The target is RNA polymerase subunit sigma-70.

Target sequence: MSKPRYKWWGYVKNIIRAYPELKSQAEELRRTSLTAVYGGAAVKRGDIADKVFQAAARELPRQEQREYEAVTEAIAATERYSNGVDRLKIIRLVYWNGGYTLEGAALSIPCGVASAWRWHGEFIKLVAGQLGFMD

Starting nanobody binder, with both chains numbered sequentially: QVQLVESGGGLVQAGGSLRLSCAASGSIFRIFRMGWYRQAPGKQRELVAAINSRGKIKYADSVKGRFTISRDNAKNTVYLQMNSLKPGDTAVYYCNLLDRANYNYYDYWGQGTQVTVSS

All structures and binding outcomes here are computational predictions, and none has been measured.

## Round 1: Asp107

What happens on mutating binder aspartate 107 to glutamine, at a CDR3 position that grazes target Arg17?

Predicted binding is improved, and this design becomes the incumbent, the best so far. Gln107 also only grazes Arg17, while binder Arg100 gains contact with target Glu64, so the benefit may be indirect.

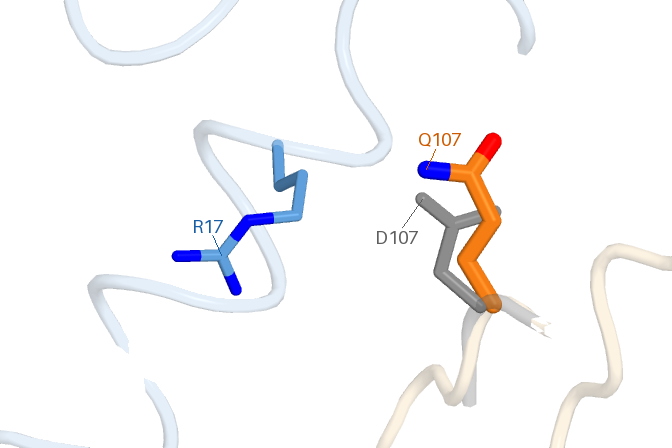
Aspartate 107 to glutamine beside target Arg17, with the old side chain gray, the new one orange and the target blue. These views use one predicted model apiece and draw its polar contacts as dashes; the text goes by what most predictions agree on, which may be fewer bonds.

## Round 2: Tyr103

Binder Tyr103 in CDR3 rests against target Gln63. What does tyrosine 103 to arginine do?

The modelled interaction gets stronger, and the mutation is kept. Arg103 retains the contact and adds a hydrogen bond to Gln63, which plausibly explains the gain.

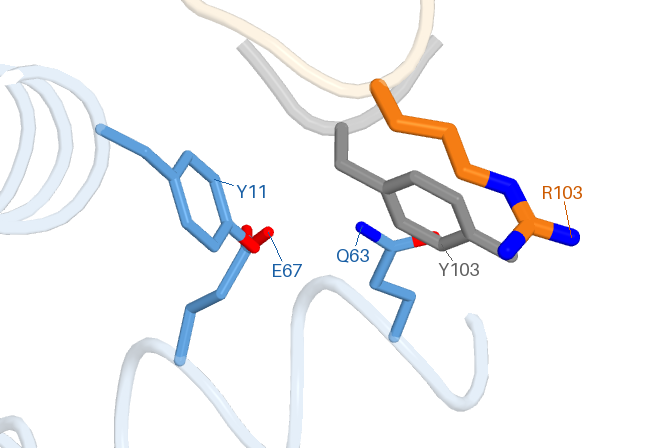
Tyrosine 103 to arginine, with target Tyr11, Gln63 and Glu67.

## Round 3: Arg103

Binder Arg103 now touches and hydrogen-bonds to target Gln63. How does arginine 103 to phenylalanine compare?

Predicted affinity is lower, so arginine stays. Phenylalanine lies against Gln63 without a hydrogen bond, as tyrosine does, suggesting that this amide favors a polar partner over ring contact alone.

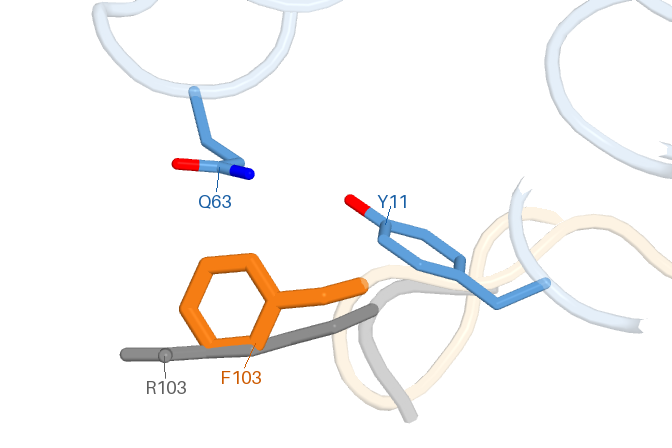
Arginine 103 to phenylalanine, with target Tyr11 and Gln63.

## Round 4: Asp99

Binder Asp99 in CDR3 has no consistent target contact. What follows from aspartate 99 to glutamine?

The mutation is predicted to be beneficial and is carried forward. Gln99 also lacks a steady partner, but binder Arg54 gains a salt bridge to target Glu28 and binder Leu98 reaches target Glu21, while binder Arg103 stops resting against target Gln63. Removing a negative charge may suit this glutamate-rich surface.

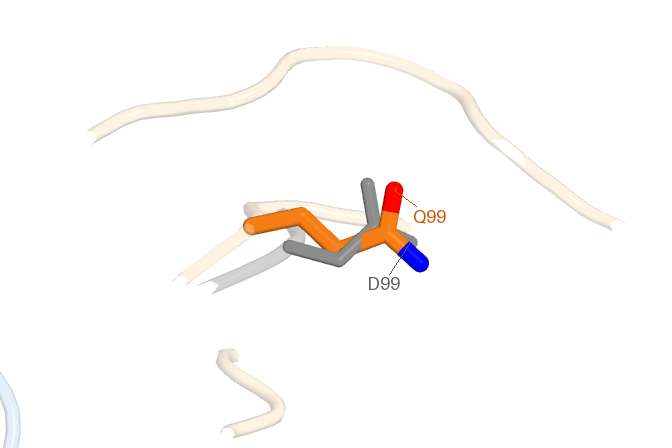
Aspartate 99 to glutamine, with no target residue close enough to draw.

## Round 5: Tyr105

Binder Tyr105 in CDR3 nestles among the target's helical residues Asn14, Ile15, Ala18, Leu22 and Glu67. It hydrogen-bonds to Glu67 and, through its backbone, to Asn14. What comes of tyrosine 105 to asparagine?

Predicted binding is greatly reduced, and the incumbent stands. No reliable binding pose emerges, perhaps because a small amide cannot fill the ring's space.

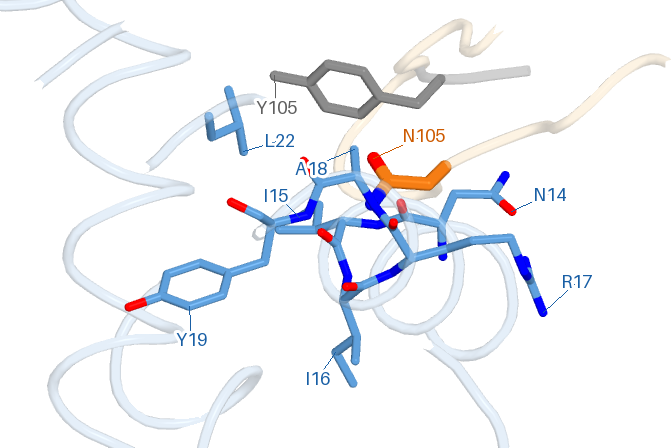
Tyrosine 105 to asparagine, overlaid on the earlier pose near target Asn14, Ile15, Ala18 and Leu22.

## Round 6: Phe32

Binder Phe32 in CDR1 touches target Glu21, Leu22 and Gln25, and its backbone hydrogen-bonds to Gln25. How does phenylalanine 32 to tyrosine fare?

It is predicted to be neutral and is not kept. Tyr32 hydrogen-bonds to target Glu64 but loses Gln25, as does binder Ser53. Binder residues elsewhere gain hydrogen bonds, so gains and losses may cancel.

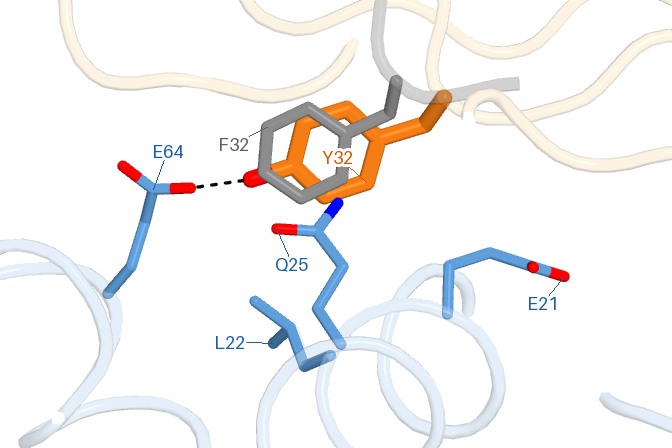
Phenylalanine 32 to tyrosine, with target Glu21, Leu22, Gln25 and Glu64.

## Round 7: Tyr105

The ring of binder Tyr105 meets nonpolar target Ile15, Ala18 and Leu22. What about tyrosine 105 to aspartate?

The modelled interaction gets much weaker, so tyrosine remains. The binder cannot be placed with confidence. A short, charged group probably suits neither those nonpolar neighbors nor acidic target Glu67.

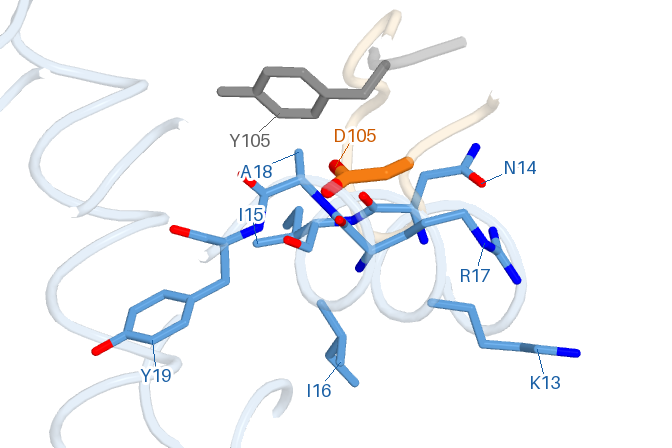
Tyrosine 105 to aspartate, overlaid on the earlier pose near target Asn14, Ile15 and Ala18.

## Round 8: Asn52

Binder Asn52 in CDR2 hydrogen-bonds to target Glu21 and Glu28. What is the effect of asparagine 52 to valine?

Predicted binding is essentially unchanged, and the incumbent stays. Valine trades those bonds for a close fit against Glu21, and other contacts rearrange, which may compensate.

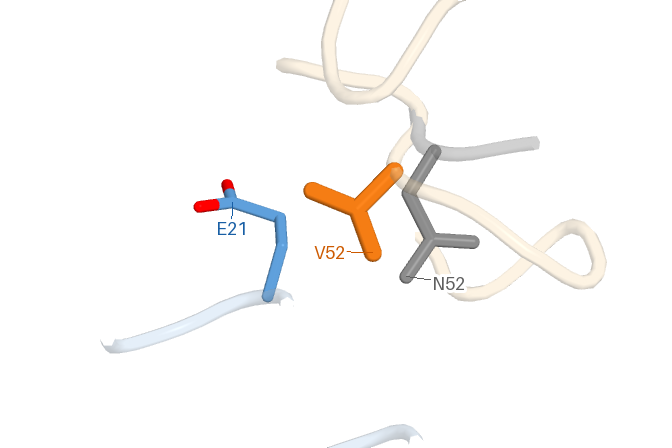
Asparagine 52 to valine beside target Glu21, with the old binder overlaid on the new pose.

## Round 9: Tyr105

Binder Tyr105 bonds to target Asn14 through its backbone and to target Glu67 through its side chain. What does tyrosine 105 to glycine do?

The mutation is predicted to be severely damaging and is dropped. Gly105 merely brushes Asn14, the pose shifts, and binder Arg33 and Asn52 lose interactions with target Glu21. The tyrosine side chain thus appears to position the wider interface.

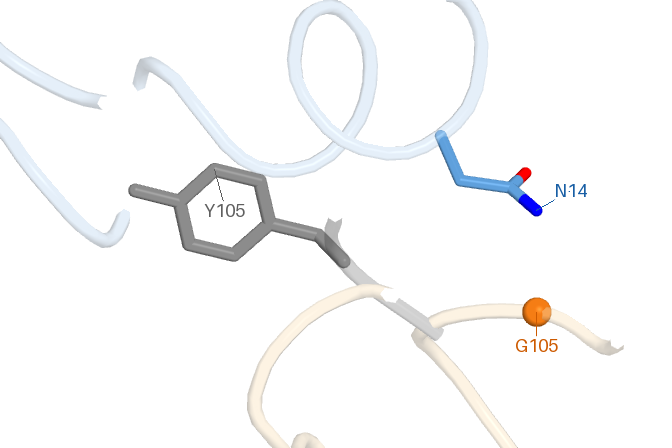
Tyrosine 105 to glycine beside target Asn14, with the old binder overlaid on the new pose.

## Round 10: Lys56

Binder Lys56 in CDR2 lies against target Glu28. How does lysine 56 to histidine compare?

It is predicted to be tolerated, with no clear gain, so lysine stays. His56 keeps the same contact, suggesting that a full positive charge is unnecessary here.

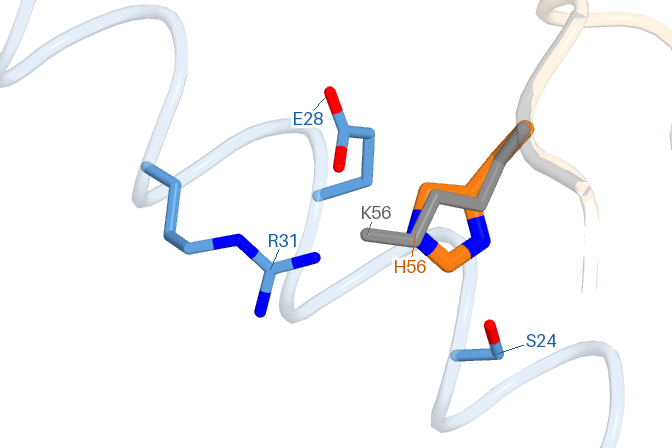
Lysine 56 to histidine, with target Ser24, Glu28 and Arg31.

## Round 11: Tyr105

Binder Tyr105 offers its hydroxyl to target Glu67. What happens with tyrosine 105 to serine, which also carries a hydroxyl?

Predicted affinity is far lower, and the incumbent holds. The complex has no dependable pose. Serine is probably too short to reproduce either the ring's contacts or the hydroxyl's reach.

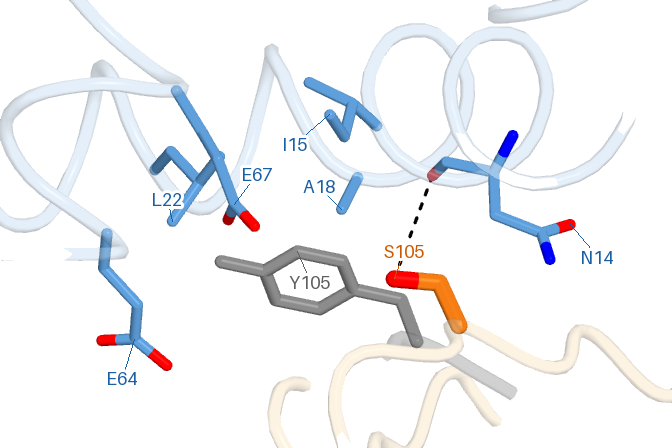
Tyrosine 105 to serine, with target Asn14, Ile15, Ala18, Leu22, Glu64 and Glu67.

## Round 12: Tyr105

The ring of binder Tyr105 sits by target Ile15, Ala18 and Leu22. How does another ring fare, in tyrosine 105 to histidine?

This is predicted to be strongly deleterious and is set aside. The binder's placement is uncertain. Histidine is smaller and more polar, so aromatic character alone seems insufficient.

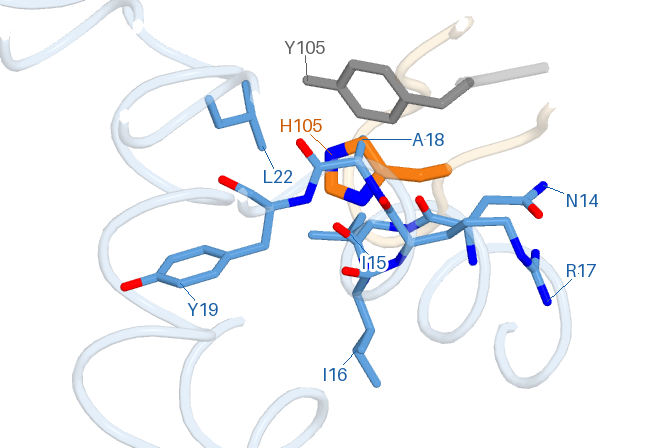
Tyrosine 105 to histidine, overlaid on the earlier pose near target Asn14, Ile15, Ala18 and Leu22.

## Round 13: Leu98

Binder Leu98 in CDR3 leans on target Ala18 and Glu21. What follows from leucine 98 to isoleucine?

The modelled interaction gets weaker, so leucine is retained. Ile98 makes no lasting target contact. The two are equal in size, but branching nearer the backbone probably spoils the fit against the helix.

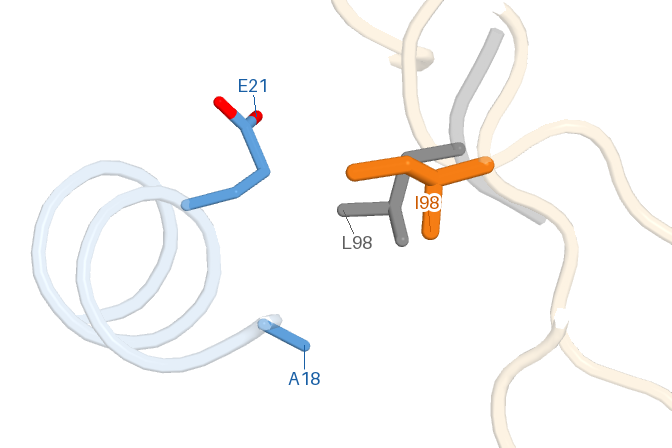
Leucine 98 to isoleucine, with target Ala18 and Glu21.

## Round 14: Asn104

Binder Asn104 in CDR3 hydrogen-bonds to target Asn14. What comes of asparagine 104 to leucine?

Predicted binding is reduced, and asparagine stays. Leucine touches target Tyr11 and Asn14 without that bond. Binder Arg33 gains a salt bridge to target Glu21, but binder Asn52 and Ser53 lose hydrogen bonds to target Glu21 and Gln25, respectively. The losses apparently outweigh the gains.

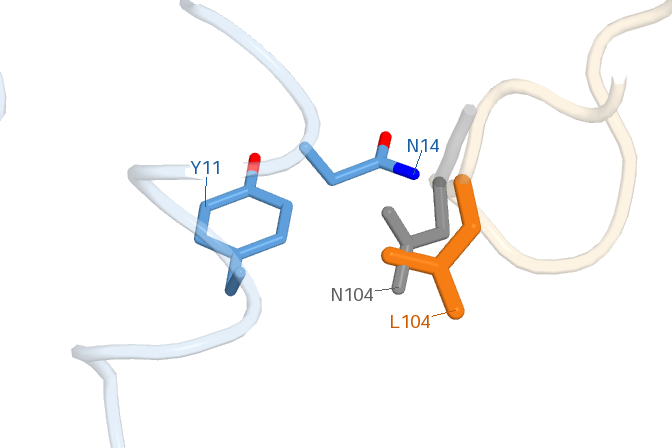
Asparagine 104 to leucine, with target Tyr11 and Asn14.

## Round 15: Phe32

Binder Phe32 lies across target Glu21, Leu22 and Gln25. What does phenylalanine 32 to leucine do?

Predicted affinity is higher, making this the new incumbent. Leu32 keeps the backbone hydrogen bond to Gln25 but none of the ring's packing, so the contacts do not explain the gain.

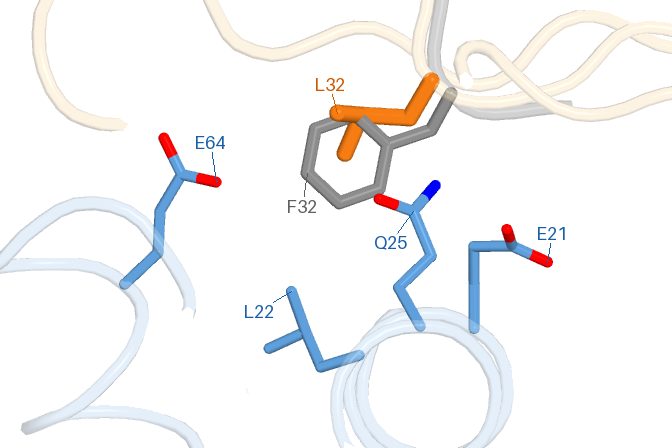
Phenylalanine 32 to leucine, with target Glu21, Leu22, Gln25 and Glu64.

## Round 16: Tyr105

Binder Tyr105 contacts acidic target Glu67 as well as its nonpolar neighbors. How does tyrosine 105 to lysine fare?

Predicted binding is sharply reduced, leaving the incumbent in place. No convincing pose is found. Any attraction to Glu67 seemingly cannot make up for exchanging a broad ring for a flexible chain.

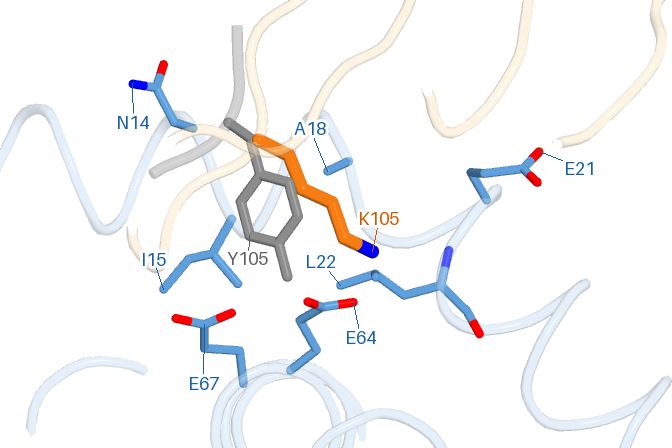
Tyrosine 105 to lysine, overlaid on the earlier pose near target Ile15, Ala18, Leu22 and Glu67.

## Round 17: Leu32

Binder Leu32 holds target Gln25 through a backbone hydrogen bond. What is the effect of leucine 32 to glutamate?

The modelled interaction gets far weaker, and leucine stays. Glu32 hydrogen-bonds to Gln25 but sits near target Glu64, making charge repulsion a likely cause. Binder Ser53 and Arg54 also lose their contacts with Gln25.

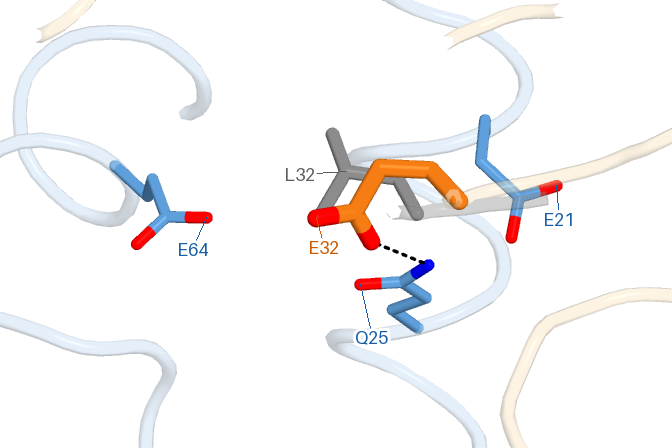
Leucine 32 to glutamate, with target Glu21, Gln25 and Glu64.

## What the predictions favor

The best design combines aspartate 107 to glutamine, tyrosine 103 to arginine, aspartate 99 to glutamine and phenylalanine 32 to leucine. Its predicted binding is greatly improved over the start, and its interface is modelled with confidence.

Final sequence: QVQLVESGGGLVQAGGSLRLSCAASGSIFRILRMGWYRQAPGKQRELVAAINSRGKIKYADSVKGRFTISRDNAKNTVYLQMNSLKPGDTAVYYCNLLQRANRNYYQYWGQGTQVTVSS

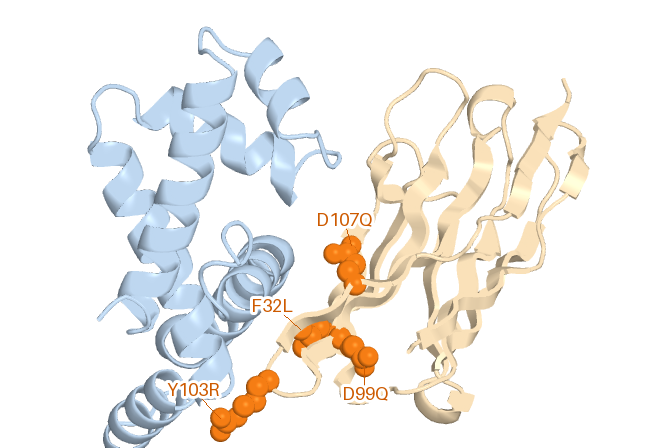
The final complex, with the target pale blue, the binder pale orange and the mutated side chains as orange spheres.

Above all, the predictions favor tyrosine at binder position 105, with its ring against target Ile15, Ala18 and Leu22 and its hydroxyl at target Glu67. Every replacement tried is predicted to be highly damaging, though none isolates the hydroxyl's contribution. Nearby, they favor the shape of binder Leu98 against target Ala18 and Glu21, and the amide of binder Asn104 at target Asn14.

Around this anchor, the modelled interface pairs binder Arg30, Arg54 and Arg100 with target glutamates, although these arginines are never varied. On the binder, glutamine is favored over aspartate at 99 and 107, and leucine over the rings tried at 32. Arginine is preferred at 103, though its bond to target Gln63 is not evident in the final model. Binder positions 52 and 56 accept valine and histidine, respectively.

The predictions argue against smaller or charged replacements for binder Tyr105, isoleucine at 98, leucine at 104, and a negative charge at 32 facing target Glu64.